The target is a carboxypeptidase regulatory-like domain-containing protein from Nitrosomonadaceae.

Target sequence: MKIQSKISLIAITFTCIFSTLSFAEENPSLPPVQTQGQTQFISGGIGKDESEAILKARGSWSLMLELTQAADPRARYISDVQITIKDELNNTVLDTTVEGPYLLVKLPAGKYSLDATYNATTLHRKFNLQKGPSEKVTLVWPAAKKD

Starting minibinder: DEVDDFFSDPDYFLERFSESVLRKLLKRLAKAGSQRERLRRFFEYYGKRYPEYAEAFKEALKELDR

Predicted complex (target, then binder):
Amino acid sequence: MKIQSKISLIAITFTCIFSTLSFAEENPSLPPVQTQGQTQFISGGIGKDESEAILKARGSWSLMLELTQAADPRARYISDVQITIKDELNNTVLDTTVEGPYLLVKLPAGKYSLDATYNATTLHRKFNLQKGPSEKVTLVWPAAKKD
Amino acid sequence: DEVDDFFSDPDYFLERFSESVLRKLLKRLAKAGSQRERLRRFFEYYGKRYPEYAEAFKEALKELDR
Repeated sequence: MKIQSKISLIAITFTCIFSTLSFAEENPSLPPVQTQGQTQFISGGIGKDESEAILKARGSWSLMLELTQAADPRARYISDVQITIKDELNNTVLDTTVEGPYLLVKLPAGKYSLDATYNATTLHRKFNLQKGPSEKVTLVWPAAKKD
Repeated sequence: DEVDDFFSDPDYFLERFSESVLRKLLKRLAKAGSQRERLRRFFEYYGKRYPEYAEAFKEALKELDR
């Protein structure tokens, strides 16, 4: 458990915690990094400032999801999408409901599958993450029914 | 601030974000504590103009009234 023992890097991050806590508290644009198992992610995109912060940060993240629904005159950004990502061995690496239309995920290079559910409609995607550049996956749900 | 940004181009947000995102954004604007009367008039006006978002504006008005 050397990596988990290195979580006592808490002492090293003491100064960084002080600085990052102040910075994060005064700069609310980038949502907090969350962790599920070994997977780090950022969920957000509520409004312009938050979206721009996520877009600026995406280069440091292996995967960005952009979540939209078809509409006239153009697709609209959505929220509350249920996301399940599995690796090539069919292990679930992320299972979460996102807050907004953007999700940043840090994943190793490899093959993945994605199930994304919005309003009872599930989209399926497969993607292959390579070392190096961030990958962007845009999902577009069908337009809402009109009566 | 975020309320100022919203008022600089409200149609940007209303045309690009779904009701689910707008519901969260408008509630956050209502909680910001700035320009409450301007926000109230805006929510009331656009709640009638955009019936597809009526619930989001209604919830935002409730948040302003606390």

Every structure and binding effect described here is a computer prediction, and none has been measured.

Carrying S20E, the binder is predicted to form a weaker interaction with the target than the starting design does. Ser20, in the binder's third helix, hydrogen-bonds to the target's Ser79, whereas the longer glutamate reaches the target's Tyr118 instead. The binder's Lys24 picks up the bond to Ser79, but its Phe17 loses contact with the target's Gly47. The exchange apparently doesn't pay, and the starting design remains the incumbent, the best design so far.

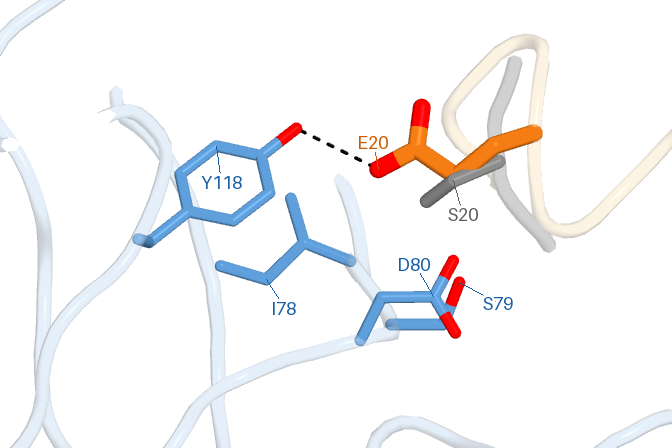
S20E near the target's Ser79, Asp80 and Tyr118, with the old side chain in gray, the new one in orange and target residues in blue. Throughout, dashed lines are the polar contacts of just the one model drawn; the description keeps to bonds found in a majority of the models.

Our calculations indicate that F17Y strongly favors complex formation. Phe17 sits in the loop between the binder's second and third helices, resting against the target's Gly47 and Tyr77. Tyrosine keeps the contact with Tyr77 and adds a hydrogen bond to the Gly47 backbone. Glycine leaves its backbone accessible, and a hydroxyl on a rigid ring probably suits that spot well, even though the binder's Val21 and Leu25 lose some packing. This variant becomes the incumbent.

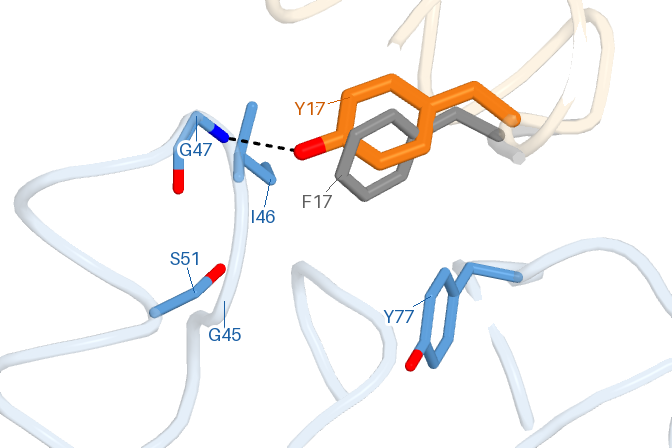
F17Y beside the target's Ile46, Gly47 and Tyr77.

L25F is worth a look, because it enlarges a hydrophobic side chain without moving predicted binding. Leu25, in the third helix, only grazes the target's Ile46 and Gly47. Phenylalanine settles against both, and the binder's Val21 regains contact with Ile46. The extra packing brings no clear benefit here, so the incumbent stays.

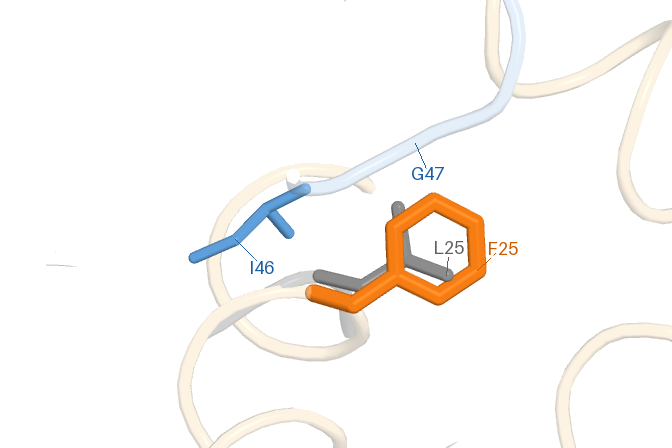
L25F next to the target's Ile46 and Gly47.

The binder with Y17D and K24Q is predicted to underperform the incumbent by a wide margin. Asp17 loses the bond to the target's Gly47 and scarcely reaches its Tyr77. In the third helix, Gln24 trades lysine's salt bridges with the target's Asp80 and Glu99 for hydrogen bonds to Ser79 and Asp80. Either mutation could be costly, and both are dropped.

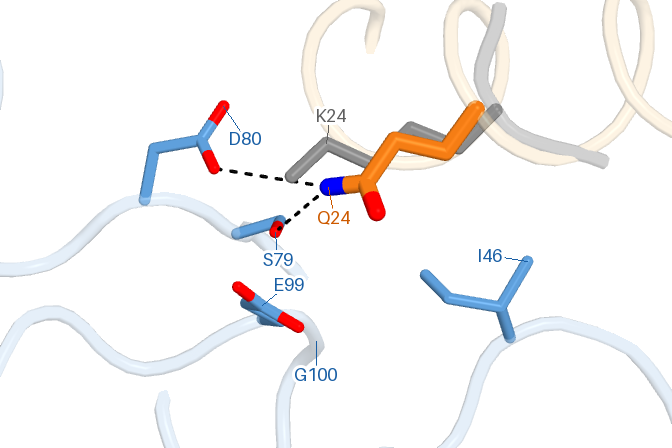
K24Q among the target's Ile46, Ser79, Asp80 and Glu99.

When D1S is introduced into the incumbent, predicted binding is essentially unchanged. Neither aspartate nor serine makes steady contact with the target from the binder's N-terminus, which likely explains the indifference. Asp1 stays.

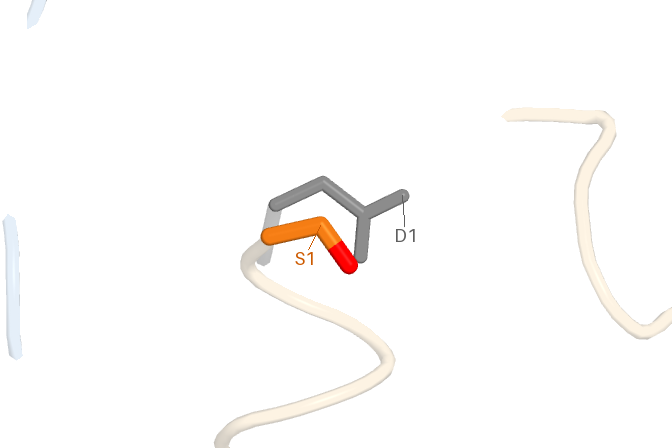
D1S, with no target residue close enough to be drawn.

In terms of predicted binding, Y17D with S20P is a large step backward from the incumbent. Asp17 again gives up the tyrosine's hold on the target's Gly47 and Tyr77. Proline has no hydroxyl to replace Ser20's bond to the target's Ser79, and the binder's Lys24 loses its salt bridge to Glu99. Y17D has now appeared in two poor variants, which casts suspicion on it without clearing its partners. Neither mutation is kept.

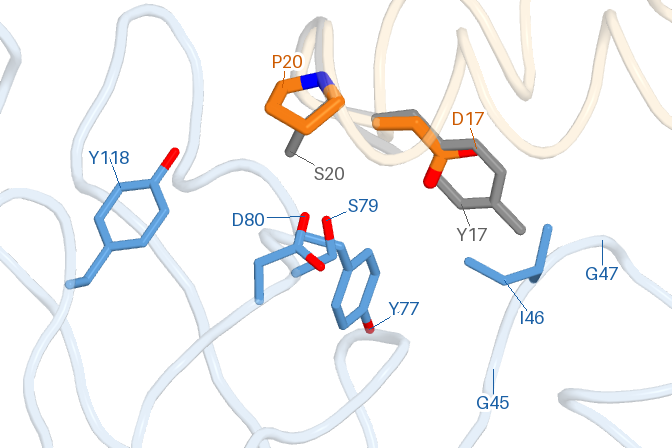
Y17D and S20P facing the target's Gly47, Tyr77, Ser79 and Tyr118.

Carrying E2M, the binder forms a modelled interaction that matches the incumbent's. Glu2, in the first helix, only brushes the target's Ile46 and Gly47, and methionine finds no lasting contact. The binder's Lys24 loses its salt bridge to the target's Glu99, and its Arg28 loses a bond to the Ile46 backbone, so those links seem dispensable here. The incumbent is unchanged.

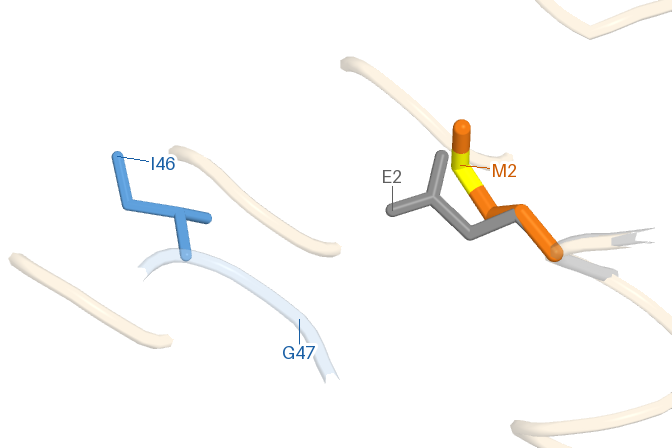
E2M near the target's Ile46 and Gly47.

Our calculations indicate that Y53N is neutral toward complex formation. Tyr53 lies in a later binder loop and hydrogen-bonds to the target's Arg76, while the shorter asparagine makes no steady contact. The binder's Glu15 gains a backbone-mediated bond to Arg76, which may compensate. Tyr53 is retained.

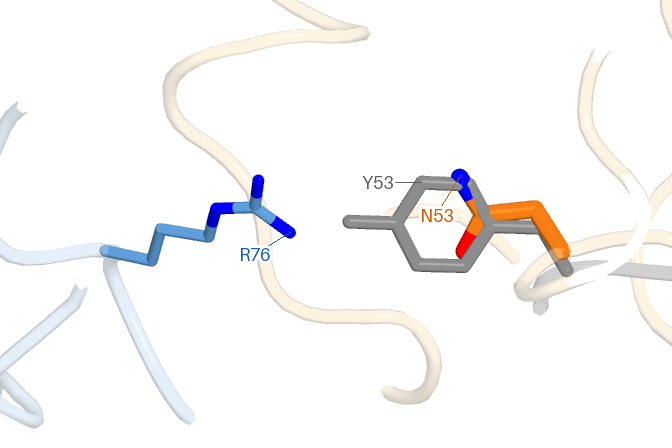
Y53N beside the target's Arg76.

Y53S is worth a look, because it greatly impairs predicted binding. The binder shifts its pose, with Ser53 bonding to the target's Ser8 instead of Arg76 and the binder's Glu2 moving against Gly47 and Asp49. Asparagine also gave up the Arg76 bond, at no apparent cost, so that loss alone cannot explain the result. The altered pose may be responsible, though the contacts don't say why serine prompts it. The mutation is discarded.

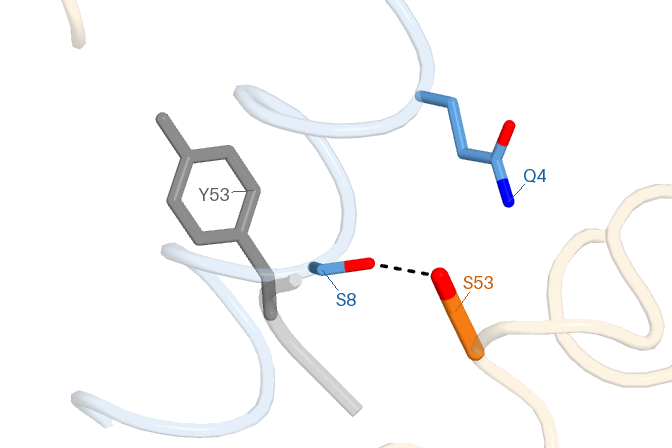
Y53S near the target's Gln4 and Ser8, with the old binder laid onto the new pose.

The binder with V21L matches the incumbent in predicted binding. Val21, in the third helix, nestles against the target's Ile78 and Ser79. Leucine gives up Ile78, keeps Ser79 and reaches Ile46, Tyr77 and Pro101, while the binder's Lys24 lets go of Glu99. The gains and losses may simply cancel, and Val21 stays.

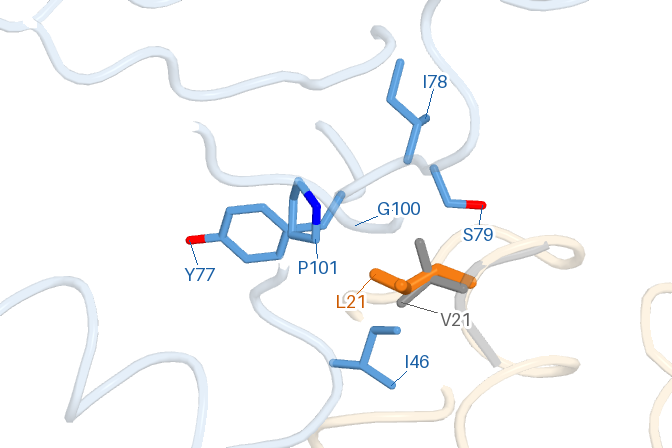
V21L among the target's Ile46, Tyr77, Ile78, Ser79 and Pro101.

When R16S is introduced, computed binding is left about where it was. Arg16, in the second helix, puts a positive charge close to the target's Arg74, and serine replaces that pairing with a hydrogen bond. Both residues make the same backbone-to-backbone bond with the target's Tyr77, which suggests that the main chain matters more here than the side chain. The incumbent keeps Arg16.

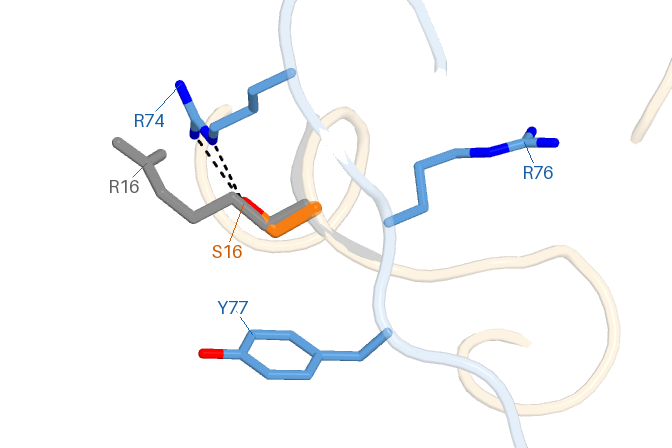
R16S alongside the target's Arg74, Arg76 and Tyr77.

In terms of predicted binding, Y17Q with L25F falls far short of the incumbent. Phe25 lies against the target's Ile46 and Gly47 as before, but Gln17 makes no bond to Gly47 and only skims Arg76 and Tyr77. Since L25F alone was neutral, the loss points to position 17, where a flexible polar side chain seems a poor substitute for tyrosine. The pair is set aside.

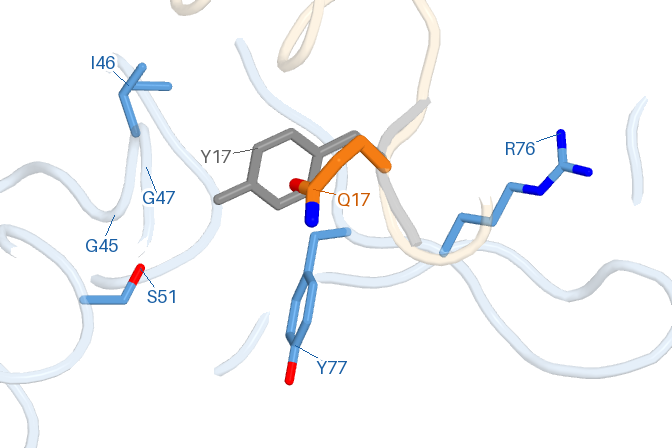
Y17Q near the target's Gly47, Arg76 and Tyr77.

Carrying L25F and R28K, the binder is predicted to interact more strongly with the target than the incumbent does. Phe25 again covers the target's Ile46 and Gly47. A turn further along the helix, Lys28 preserves arginine's bond to the Ile46 backbone and its salt bridge with the target's Glu50, but no longer packs against Ile46. The binder's Glu2 also draws in, touching Gly47 and hydrogen-bonding to Lys48 and Asp49.

Perhaps the slimmer lysine lets the phenylalanine and the first helix settle better. L25F made no difference alone and R28K is untested alone, so the gain could come from the lysine or from the combination. Both are carried into the new incumbent.

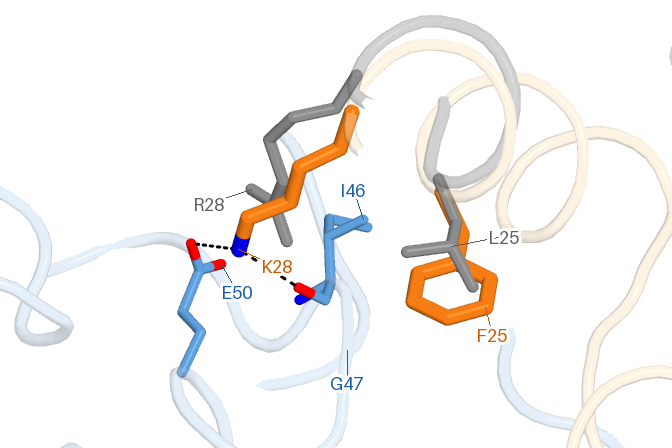
L25F and R28K against the target's Ile46, Gly47 and Glu50.

Our calculations indicate that E2D with S20E neither favors nor disfavors complex formation. The shorter Asp2 stays beside the target's Asp49 but loses glutamate's bonds to the backbone from Lys48 to Glu50. Glu20 lies against the target's Ser79 and Tyr118 and hydrogen-bonds to both. S20E was unfavorable on its own earlier, but the background and the accompanying mutation both differ now, so the cause of the tie is unclear. The incumbent stands.

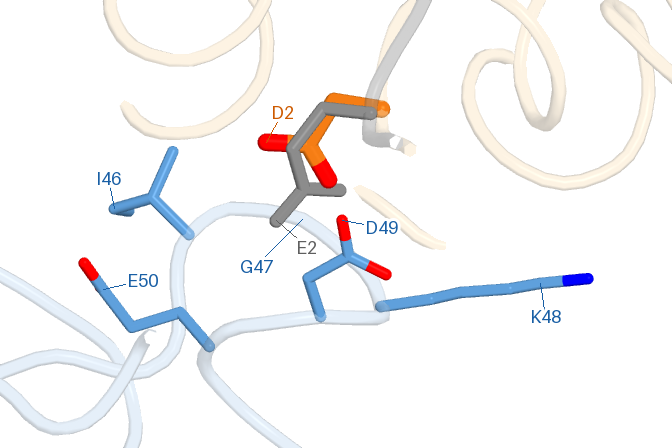
E2D beside the target's Gly47, Lys48, Asp49 and Glu50.

E2H with Y17Q is worth a look, because it sharply weakens predicted binding. His2 hydrogen-bonds to the target's Asp49 and removes a pairing of negative charges, but gives up glutamate's bonds to the target backbone. Gln17 once more loses the bond to Gly47 and most of the contact with Tyr77. Given the earlier Y17Q variant, position 17 is the likelier cause, although histidine may contribute. Neither mutation is adopted.

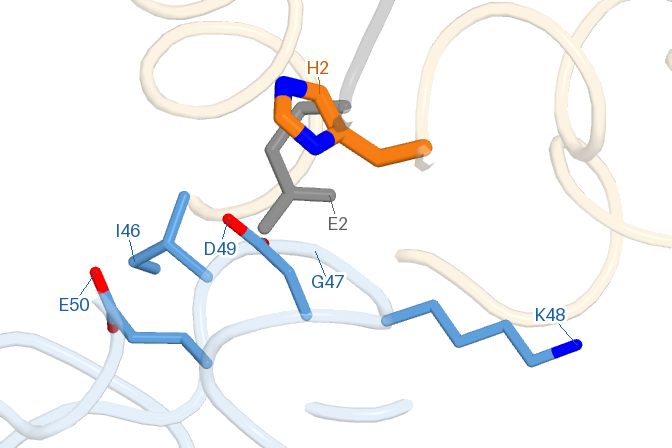
E2H near the target's Gly47, Lys48, Asp49 and Glu50.

The binder with Y17M is expected to underperform the incumbent badly. Methionine is hydrophobic but has neither ring nor hydroxyl, and it makes only glancing contact with the target's Gly47, Arg76 and Tyr77. The binder's Glu2 also loses part of its hold, and a new salt bridge from its Lys28 to the target's Asp49 doesn't make up the difference. This single mutation shows that replacing Tyr17 is enough to cause a large predicted loss, and the tyrosine stays.

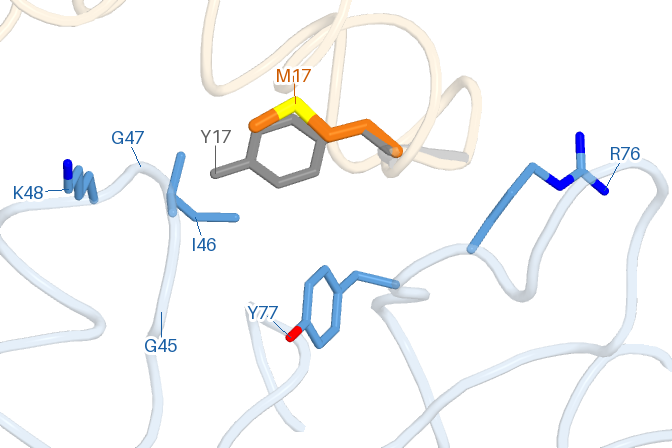
Y17M facing the target's Gly47, Arg76 and Tyr77.

The best design overall carries F17Y, L25F and R28K. It is predicted to bind far better than the starting design, and its interface is modelled with confidence.

Final sequence: DEVDDFFSDPDYFLERYSESVLRKFLKKLAKAGSQRERLRRFFEYYGKRYPEYAEAFKEALKELDR

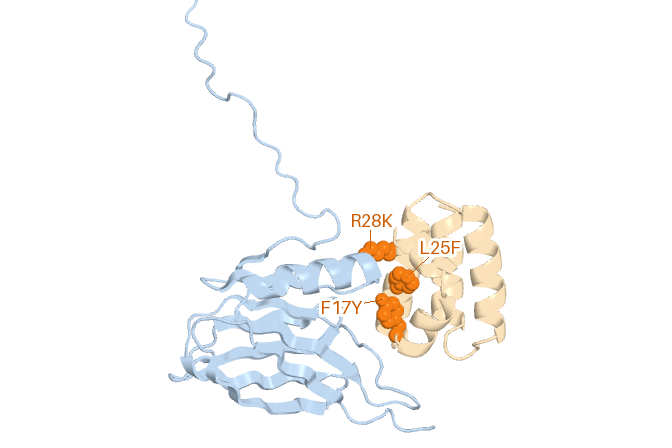
The final complex, with the target in pale blue, the binder in pale orange and the side chains that differ from the start as orange spheres.

Above all, the predictions favor tyrosine at binder position 17, with its ring against the target's Tyr77 and its hydroxyl within reach of the Gly47 backbone. Phenylalanine and methionine do much worse there, as does every variant containing aspartate or glutamine at that position. On either side, binder residues 16 and 18 pair backbone to backbone with Tyr77, and position 16 accepts arginine or serine.

Along the third helix, the modelled interface suits serine at 20 facing the target's Ser79, a medium-sized hydrophobic residue at 21, and phenylalanine at 25 over Ile46 and Gly47 together with lysine at 28 near Glu50. Lys24 pairs with the target's Asp80 and is sensible to keep, although its replacement was never tested alone.

Position 1 appears tolerant, and position 2 accepts some changes. The predictions advise against replacing Tyr17 or putting serine at 53, and they offer no reason to lengthen Ser20 to glutamate. Extra hydrophobic bulk at 21 or 25, or relief of the like-charge pairing at 16, brings no predicted gain on its own.